Substitutions in a minibinder against a CENP-V/GFA domain-containing protein

The starting design is a 69-residue minibinder that lays two helices against its target, a CENP-V/GFA domain-containing protein. All structures and effects on binding described here are computed, not measured.

Target: MESIKNGSCLCKEVHYQLEGDFDCFYLCHCSYCQKDTGSAHSANLFSSNSRLKWTKGESYVRTFTLPSTRHVKSFCSKCGSALPSIQNNGELLVIPAGSLDTPITIKPNAHLFTDSRADWDNKLEALDSFTGLPS

Starting design: SEEEIQREARVILKELYAYMQQRLAELRAAGASGKEVEETRQAYIRQFRLLWMHFIGTGEEFEEWLRQQ

This is the structural model for those sequences.
């Protein structure tokens, strides 16, 4: 029995469960991923043999496909946050890393499309760092 | 563009395939068992197939591409 993983959207109106293992984890810097996330890259886990179950709020899950492309985004219609999508006729499950509540035990395999990286997405680790703020 | 993404994805997959071959040769040279080498190869191929299906086309098309490598 593979492990069970849980995830949710930002507003917690959608919950999901995955049964199975992740095959790989990539950070994609292409322009579609930048626009999709509003950030430097998407961070996605990929699985060919995991089972996805919506445990709450399936009616709020929406899927968008950018016309004339292979770019697909599933998200919560209440809060907009990214959720897992089933792609390639069900053969591929793509999971936004940030939607998982269960700790991710594998490391990212690589950055992809770094030639498309935004100018500000360089040497970010050299910036000043501050600890968090009191809650 | 979609065409540019697909072209770049094919280049990336070609590079990853070459990297896999180098990695497998290093494992053999280090004395890894045939079972360990084949399991490692299969893990790489699964990743390449998922990247293909995400960026390029069908799993069947991937299998044809793989046979040509």
């Amino acid at each position: 029995m593979e492990s069970i993983k849980n995830g949710s959207c930002l507003c917690k109106e959608v919950h999901y469960q995955l049964e199975g293992d992740f095959d790989c984890f990539y950070l994609c810097h292409c322009s579609y991923c930048q626009k999709d996330t509003g950030s430097a890259h998407s961070a996605n886990l990929f699985s060919s043999n995991s089972r996805l179950k919506w445990t709450k709020g399936e009616s709020y899950v929406r899927t968008f496909t950018l016309p004339s492309t292979r770019h697909v985004k599933s998200f919560c219609s209440k809060c907009g946050s990214a959720l897992p999508s089933i792609q390639n006729n069900g053969e591929l499950l793509v999971i936004p890393a940030g939607s998982l509540d269960t700790p991710i035990t594998i490391k990212p395999n690589a950055h992809l499309f770094t030639d498309s990286r935004a100018d500000w997405d360089n040497k970010l680790e050299a910036l000043d760092s501050f600890t968090g703020l009191p809650s | 563009s979609e065409e540019e993404i697909q072209r770049e994805a094919r280049v990336i997959l070609k590079e990853l395939y070459a990297y896999m071959q180098q990695r497998l040769a290093e494992l053999r040279a280090a004395g890894a068992s045939g079972k360990e080498v084949e399991e490692t190869r299969q893990a790489y191929i699964r990743q390449f197939r998922l990247l293909w299906m995400h960026f390029i086309g069908t799993g069947e098309e991937f299998e044809e591409w793989l046979r040509q490598q």

On the binder's first helix, E2 meets the target's Y32, T69 and R70, while I5, E8 and I12 gather around the target's F113. On the second, R46 and R49 form salt bridges with the target's D23 and E91, L50 and H54 lie against its F46 and L92, and F55 covers its C28, L112 and F113. Each round modifies the incumbent, the best design so far.

1. With I5→R/L50→R, computed binding goes down. I5 rests against the target's Y32 and F113, and L50 sits among its D23, F46, S48 and L92. Long, charged side chains may fit poorly in these partly hydrophobic sites, but the variant cannot be placed reliably, so its contacts are unknown.

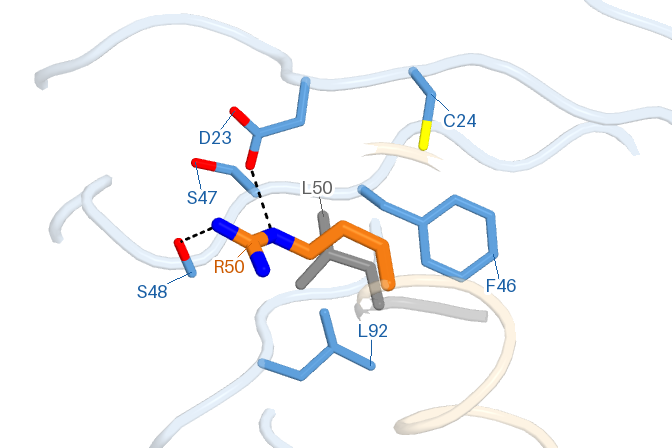
L50→R, with the old side chain gray, the new one orange, and target residues including D23, F46 and L92 blue. These views use one predicted model apiece and draw its polar contacts as dashes; the text follows the consensus of the predictions, so the two can differ.

2. E2→Q leaves computed binding about level, and the starting design stays. Glutamine keeps the contact with the target's T69 and the hydrogen bond to its R70 backbone, which suggests that the negative charge is dispensable.

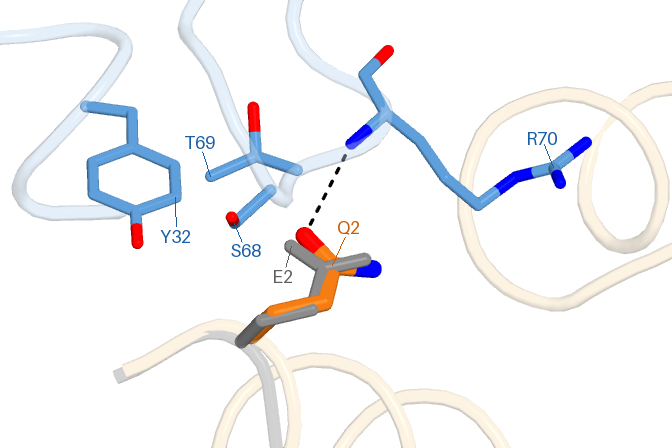
E2→Q beside the target's Y32, T69 and R70.

3. L50→H/I56→D is predicted to bind worse. A polar ring replaces the leucine beside the target's F46, and an acid replaces an isoleucine that only grazes its R70. No dependable bound structure emerges to show which matters.

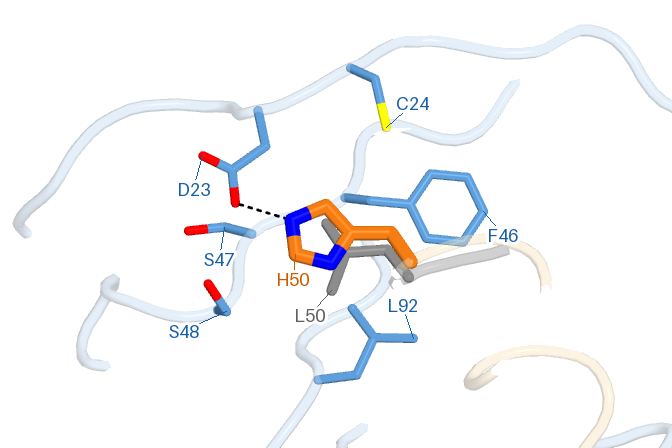
L50→H among the target's D23, F46, S48 and L92.

4. Computed binding also goes down with M53→Y/F55→I. M53 lies against the target's N88 and E91, and F55 against its L112 and F113. Adding a ring at the first site or removing one at the second could spoil the fit, but the new placement is too uncertain to tell.

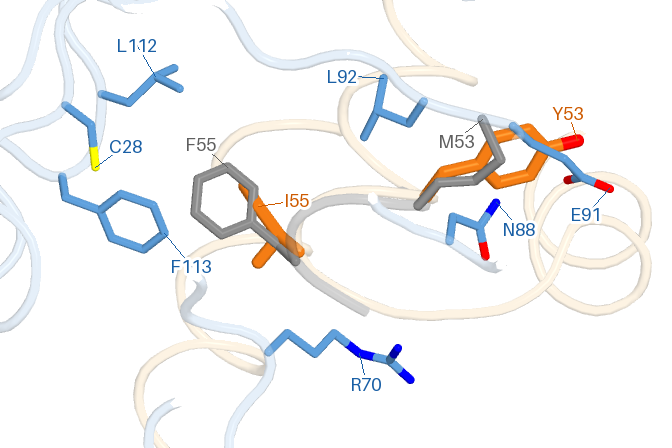
M53→Y/F55→I with the target's N88, E91, L112 and F113.

5. L50→S is predicted to bind better and becomes the incumbent. Serine gives up much of leucine's packing but hydrogen-bonds to the target's D23. The binder's R46 also settles against D23, and its M53 backbone gains a hydrogen bond to the target's N88. A small hydroxyl side chain probably suits the acidic neighbour and lets the helix seat more closely.

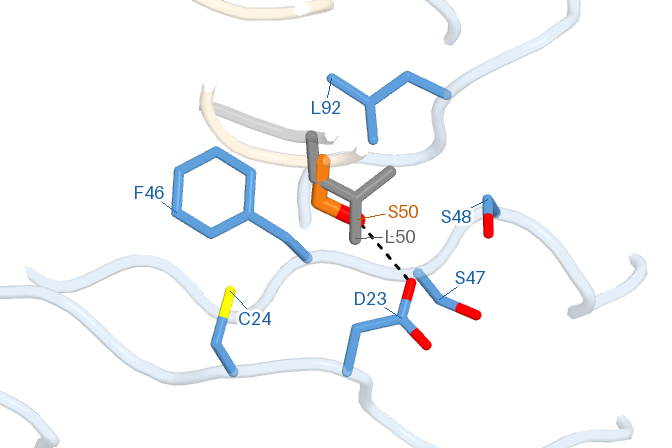
L50→S near the target's D23, F46 and S48.

6. With E8→P/S50→Q, computed binding goes down sharply. Glutamine still hydrogen-bonds to the target's D23 and adds a bond to its S48, and proline still touches its F113. However, the binder's E2 loses the target's T69 and R70. Proline may distort the first helix, or glutamine's bulk may shift the binder. Extra local contacts do not guarantee a better prediction.

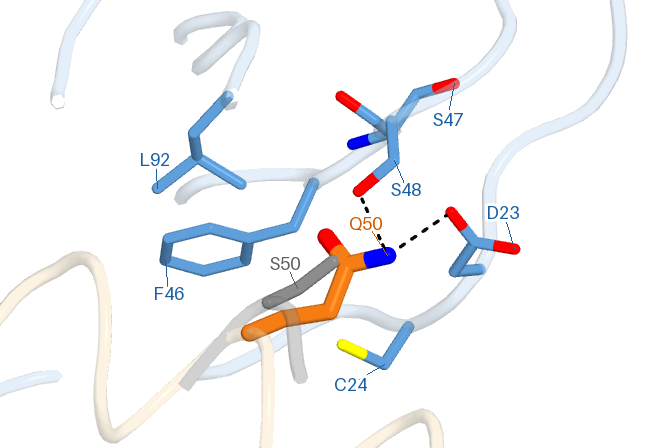
S50→Q with the target's D23, C24, F46, S48 and L92.

7. E2→R/I56→L is predicted to bind worse. Position 56 remains marginal, while arginine loses the hydrogen bond to the target's R70 backbone and only brushes that loop. This is a plausible cause, though backbone hydrogen bonds around the end of the binder's second helix also rearrange.

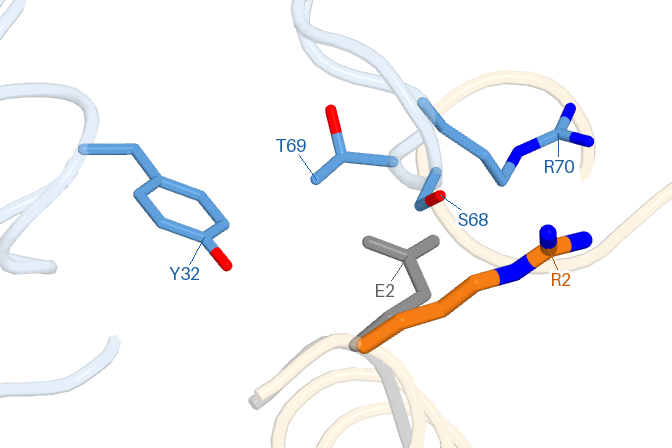
E2→R beside the target's Y32, S68, T69 and R70.

8. E2→Q, now alongside S50, makes no clear difference to computed binding and is not kept. The amide makes the same contacts as the acid with the target's T69 and R70.

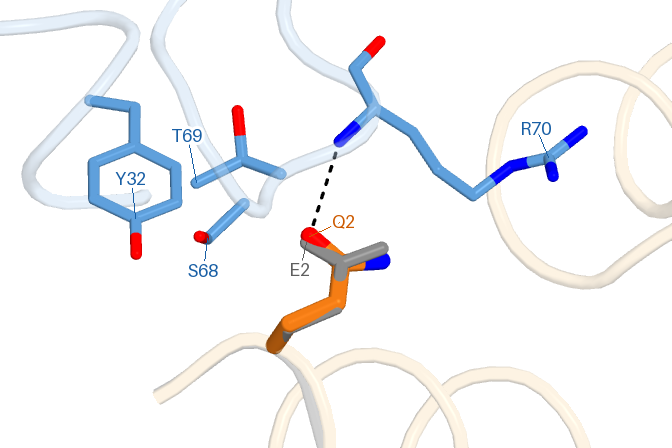
E2→Q near the target's S68, T69 and R70.

9. Computed binding goes up with S1→N/A9→M, and both carry forward. Position 1 only skims the target's Y32 either way. Alanine 9 has no steady partner, whereas methionine reaches the target's L112 and F113. This added hydrophobic packing is the likelier explanation, although the substitutions are not tested apart.

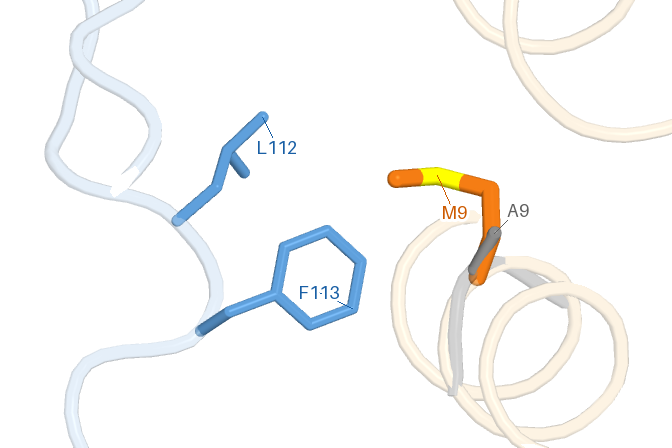
A9→M with the target's L112 and F113.

10. E2→Q/R7→K is predicted to bind about as well as the incumbent, which stays. Glutamine again preserves the contacts with the target's T69 and R70, and neither basic residue at position 7 steadily engages the target.

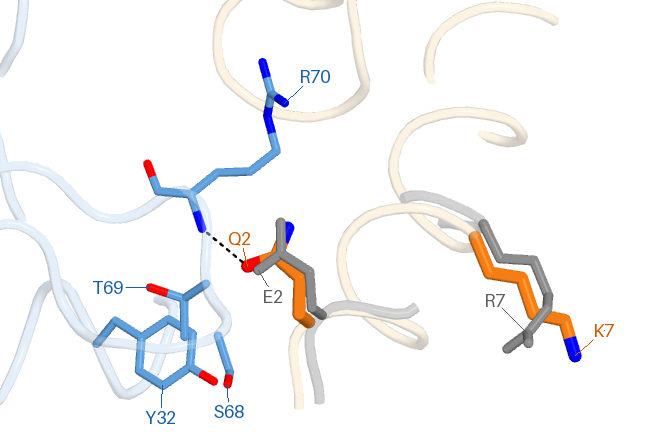
E2→Q/R7→K, shown with the target's Y32, T69 and R70.

11. I12→F/M53→L is predicted to bind better and takes over as incumbent. I12 by now only grazes the target's L112, while the larger phenylalanine lies against both L112 and Y26. Leucine keeps methionine's contacts with the target's R70, N88, E91 and L92, and the binder's R49 regains its salt bridge to E91. The ring plausibly fills space that isoleucine leaves open, but either substitution could contribute.

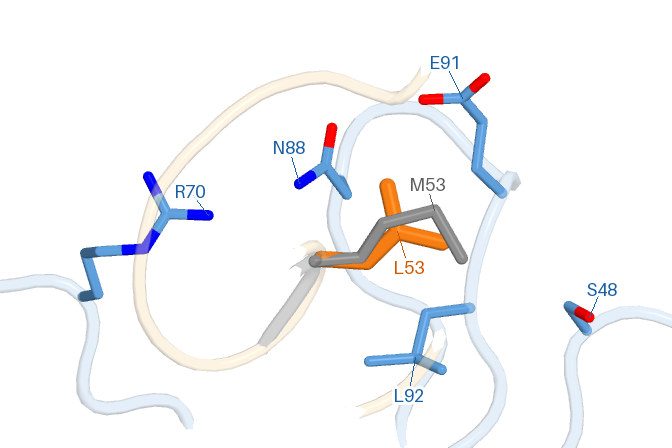
M53→L among the target's R70, N88, E91 and L92.

12. S50→L/L53→M sends computed binding far down. Leucine 50 touches more of the target than serine does, but cannot hydrogen-bond to its D23. The binder's backbone at 53, 57 and 59 also loses hydrogen bonds to the target's N88 and E91, as if the extra bulk displaces the end of the helix.

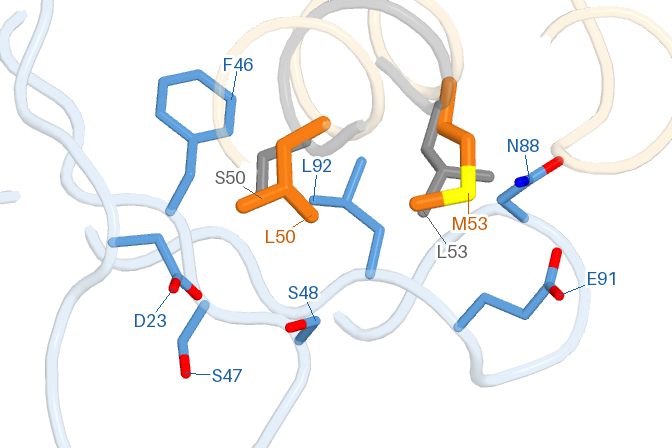
S50→L/L53→M with the target's D23, F46, N88 and L92.

13. With E2→Q/L53→M, computed binding holds roughly steady, and the incumbent remains. Both positions keep their contacts, though the salt bridge from the binder's R49 to the target's E91 disappears. Methionine thus seems tolerable at 53, which points to S50→L for the drop in round 12 and to I12→F for the gain in round 11.

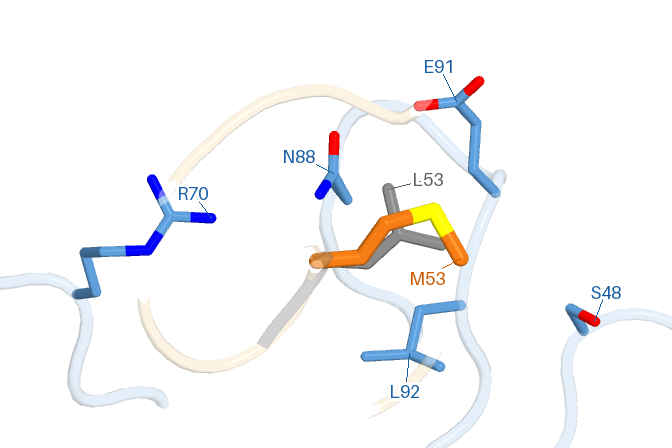
L53→M beside the target's N88, E91 and L92.

14. E2→R/F55→L is predicted to bind much worse. Arginine again forfeits the hydrogen bond to the target's R70 backbone, and leucine keeps the target's F113 but loses its L112. The binder's E8 and M9 also come away from F113, and F12 from the target's Y26. The F55 ring may support this whole cluster, though its share of the loss is not isolated.

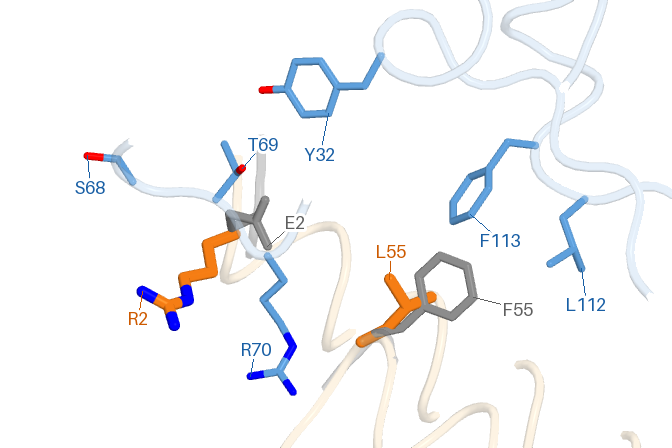
E2→R/F55→L with the target's T69, R70, L112 and F113.

15. Computed binding goes down steeply with E8→D/H54→L. The shorter aspartate no longer reaches the target's F113. Leucine retains histidine's packing against the target's F46 and L92 but cannot hydrogen-bond to its Q87. The binder's I5 and F12 lose contacts too, so both lost packing and the missing polar bond may matter.

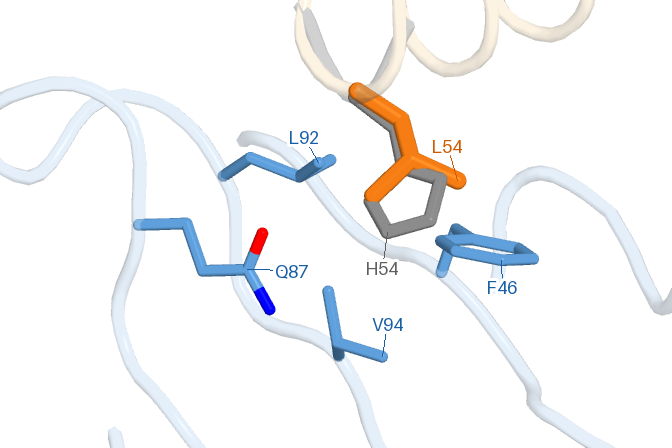
H54→L among the target's F46, Q87, L92 and V94.

16. R23→K/S50→L is predicted to bind worse. The binder's position 23 has no steady target contact with either residue. Leucine 50 again removes the hydrogen bond to the target's D23, and backbone bonds to its N88 go too, strengthening the case for serine.

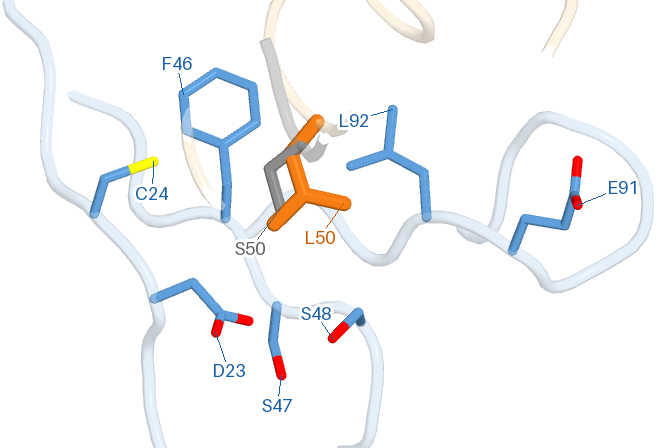
S50→L near the target's D23, F46, S47, S48 and L92.

The best design is the incumbent from round 11. It carries S1→N/A9→M/I12→F/L50→S/M53→L, has a confidently modelled interface, and is predicted to bind far better than the start.

Final design: NEEEIQREMRVFLKELYAYMQQRLAELRAAGASGKEVEETRQAYIRQFRSLWLHFIGTGEEFEEWLRQQ

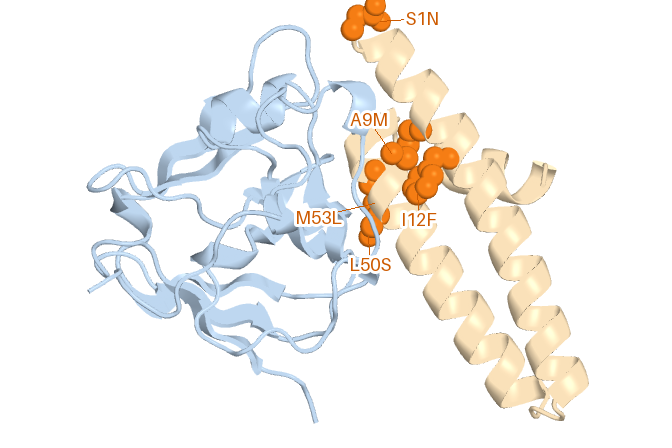
The final complex, with the target pale blue, the binder pale orange, and side chains that differ from the start as orange spheres.

Against this target, the predictions favor generous hydrophobic cover for its Y26, L112 and F113, supplied by the binder's I5, M9, F12, L51 and F55, with E8 alongside. Beside the target's D23 they favor a small hydrogen-bond donor: serine at binder position 50 is the only gain traced to a single substitution. Binder position 2 takes glutamate or glutamine to reach the target's R70 backbone, 53 takes leucine or methionine, and histidine at 54 combines packing with a hydrogen bond to the target's Q87. The binder's R46, Q47 and R49 add polar contacts but are never varied.

The predictions disfavor larger side chains at binder position 50 and arginine at 2. Designs with proline or aspartate at 8, leucine at 54, or an aliphatic residue at 55 also fare poorly, though each of those warnings rests on paired substitutions.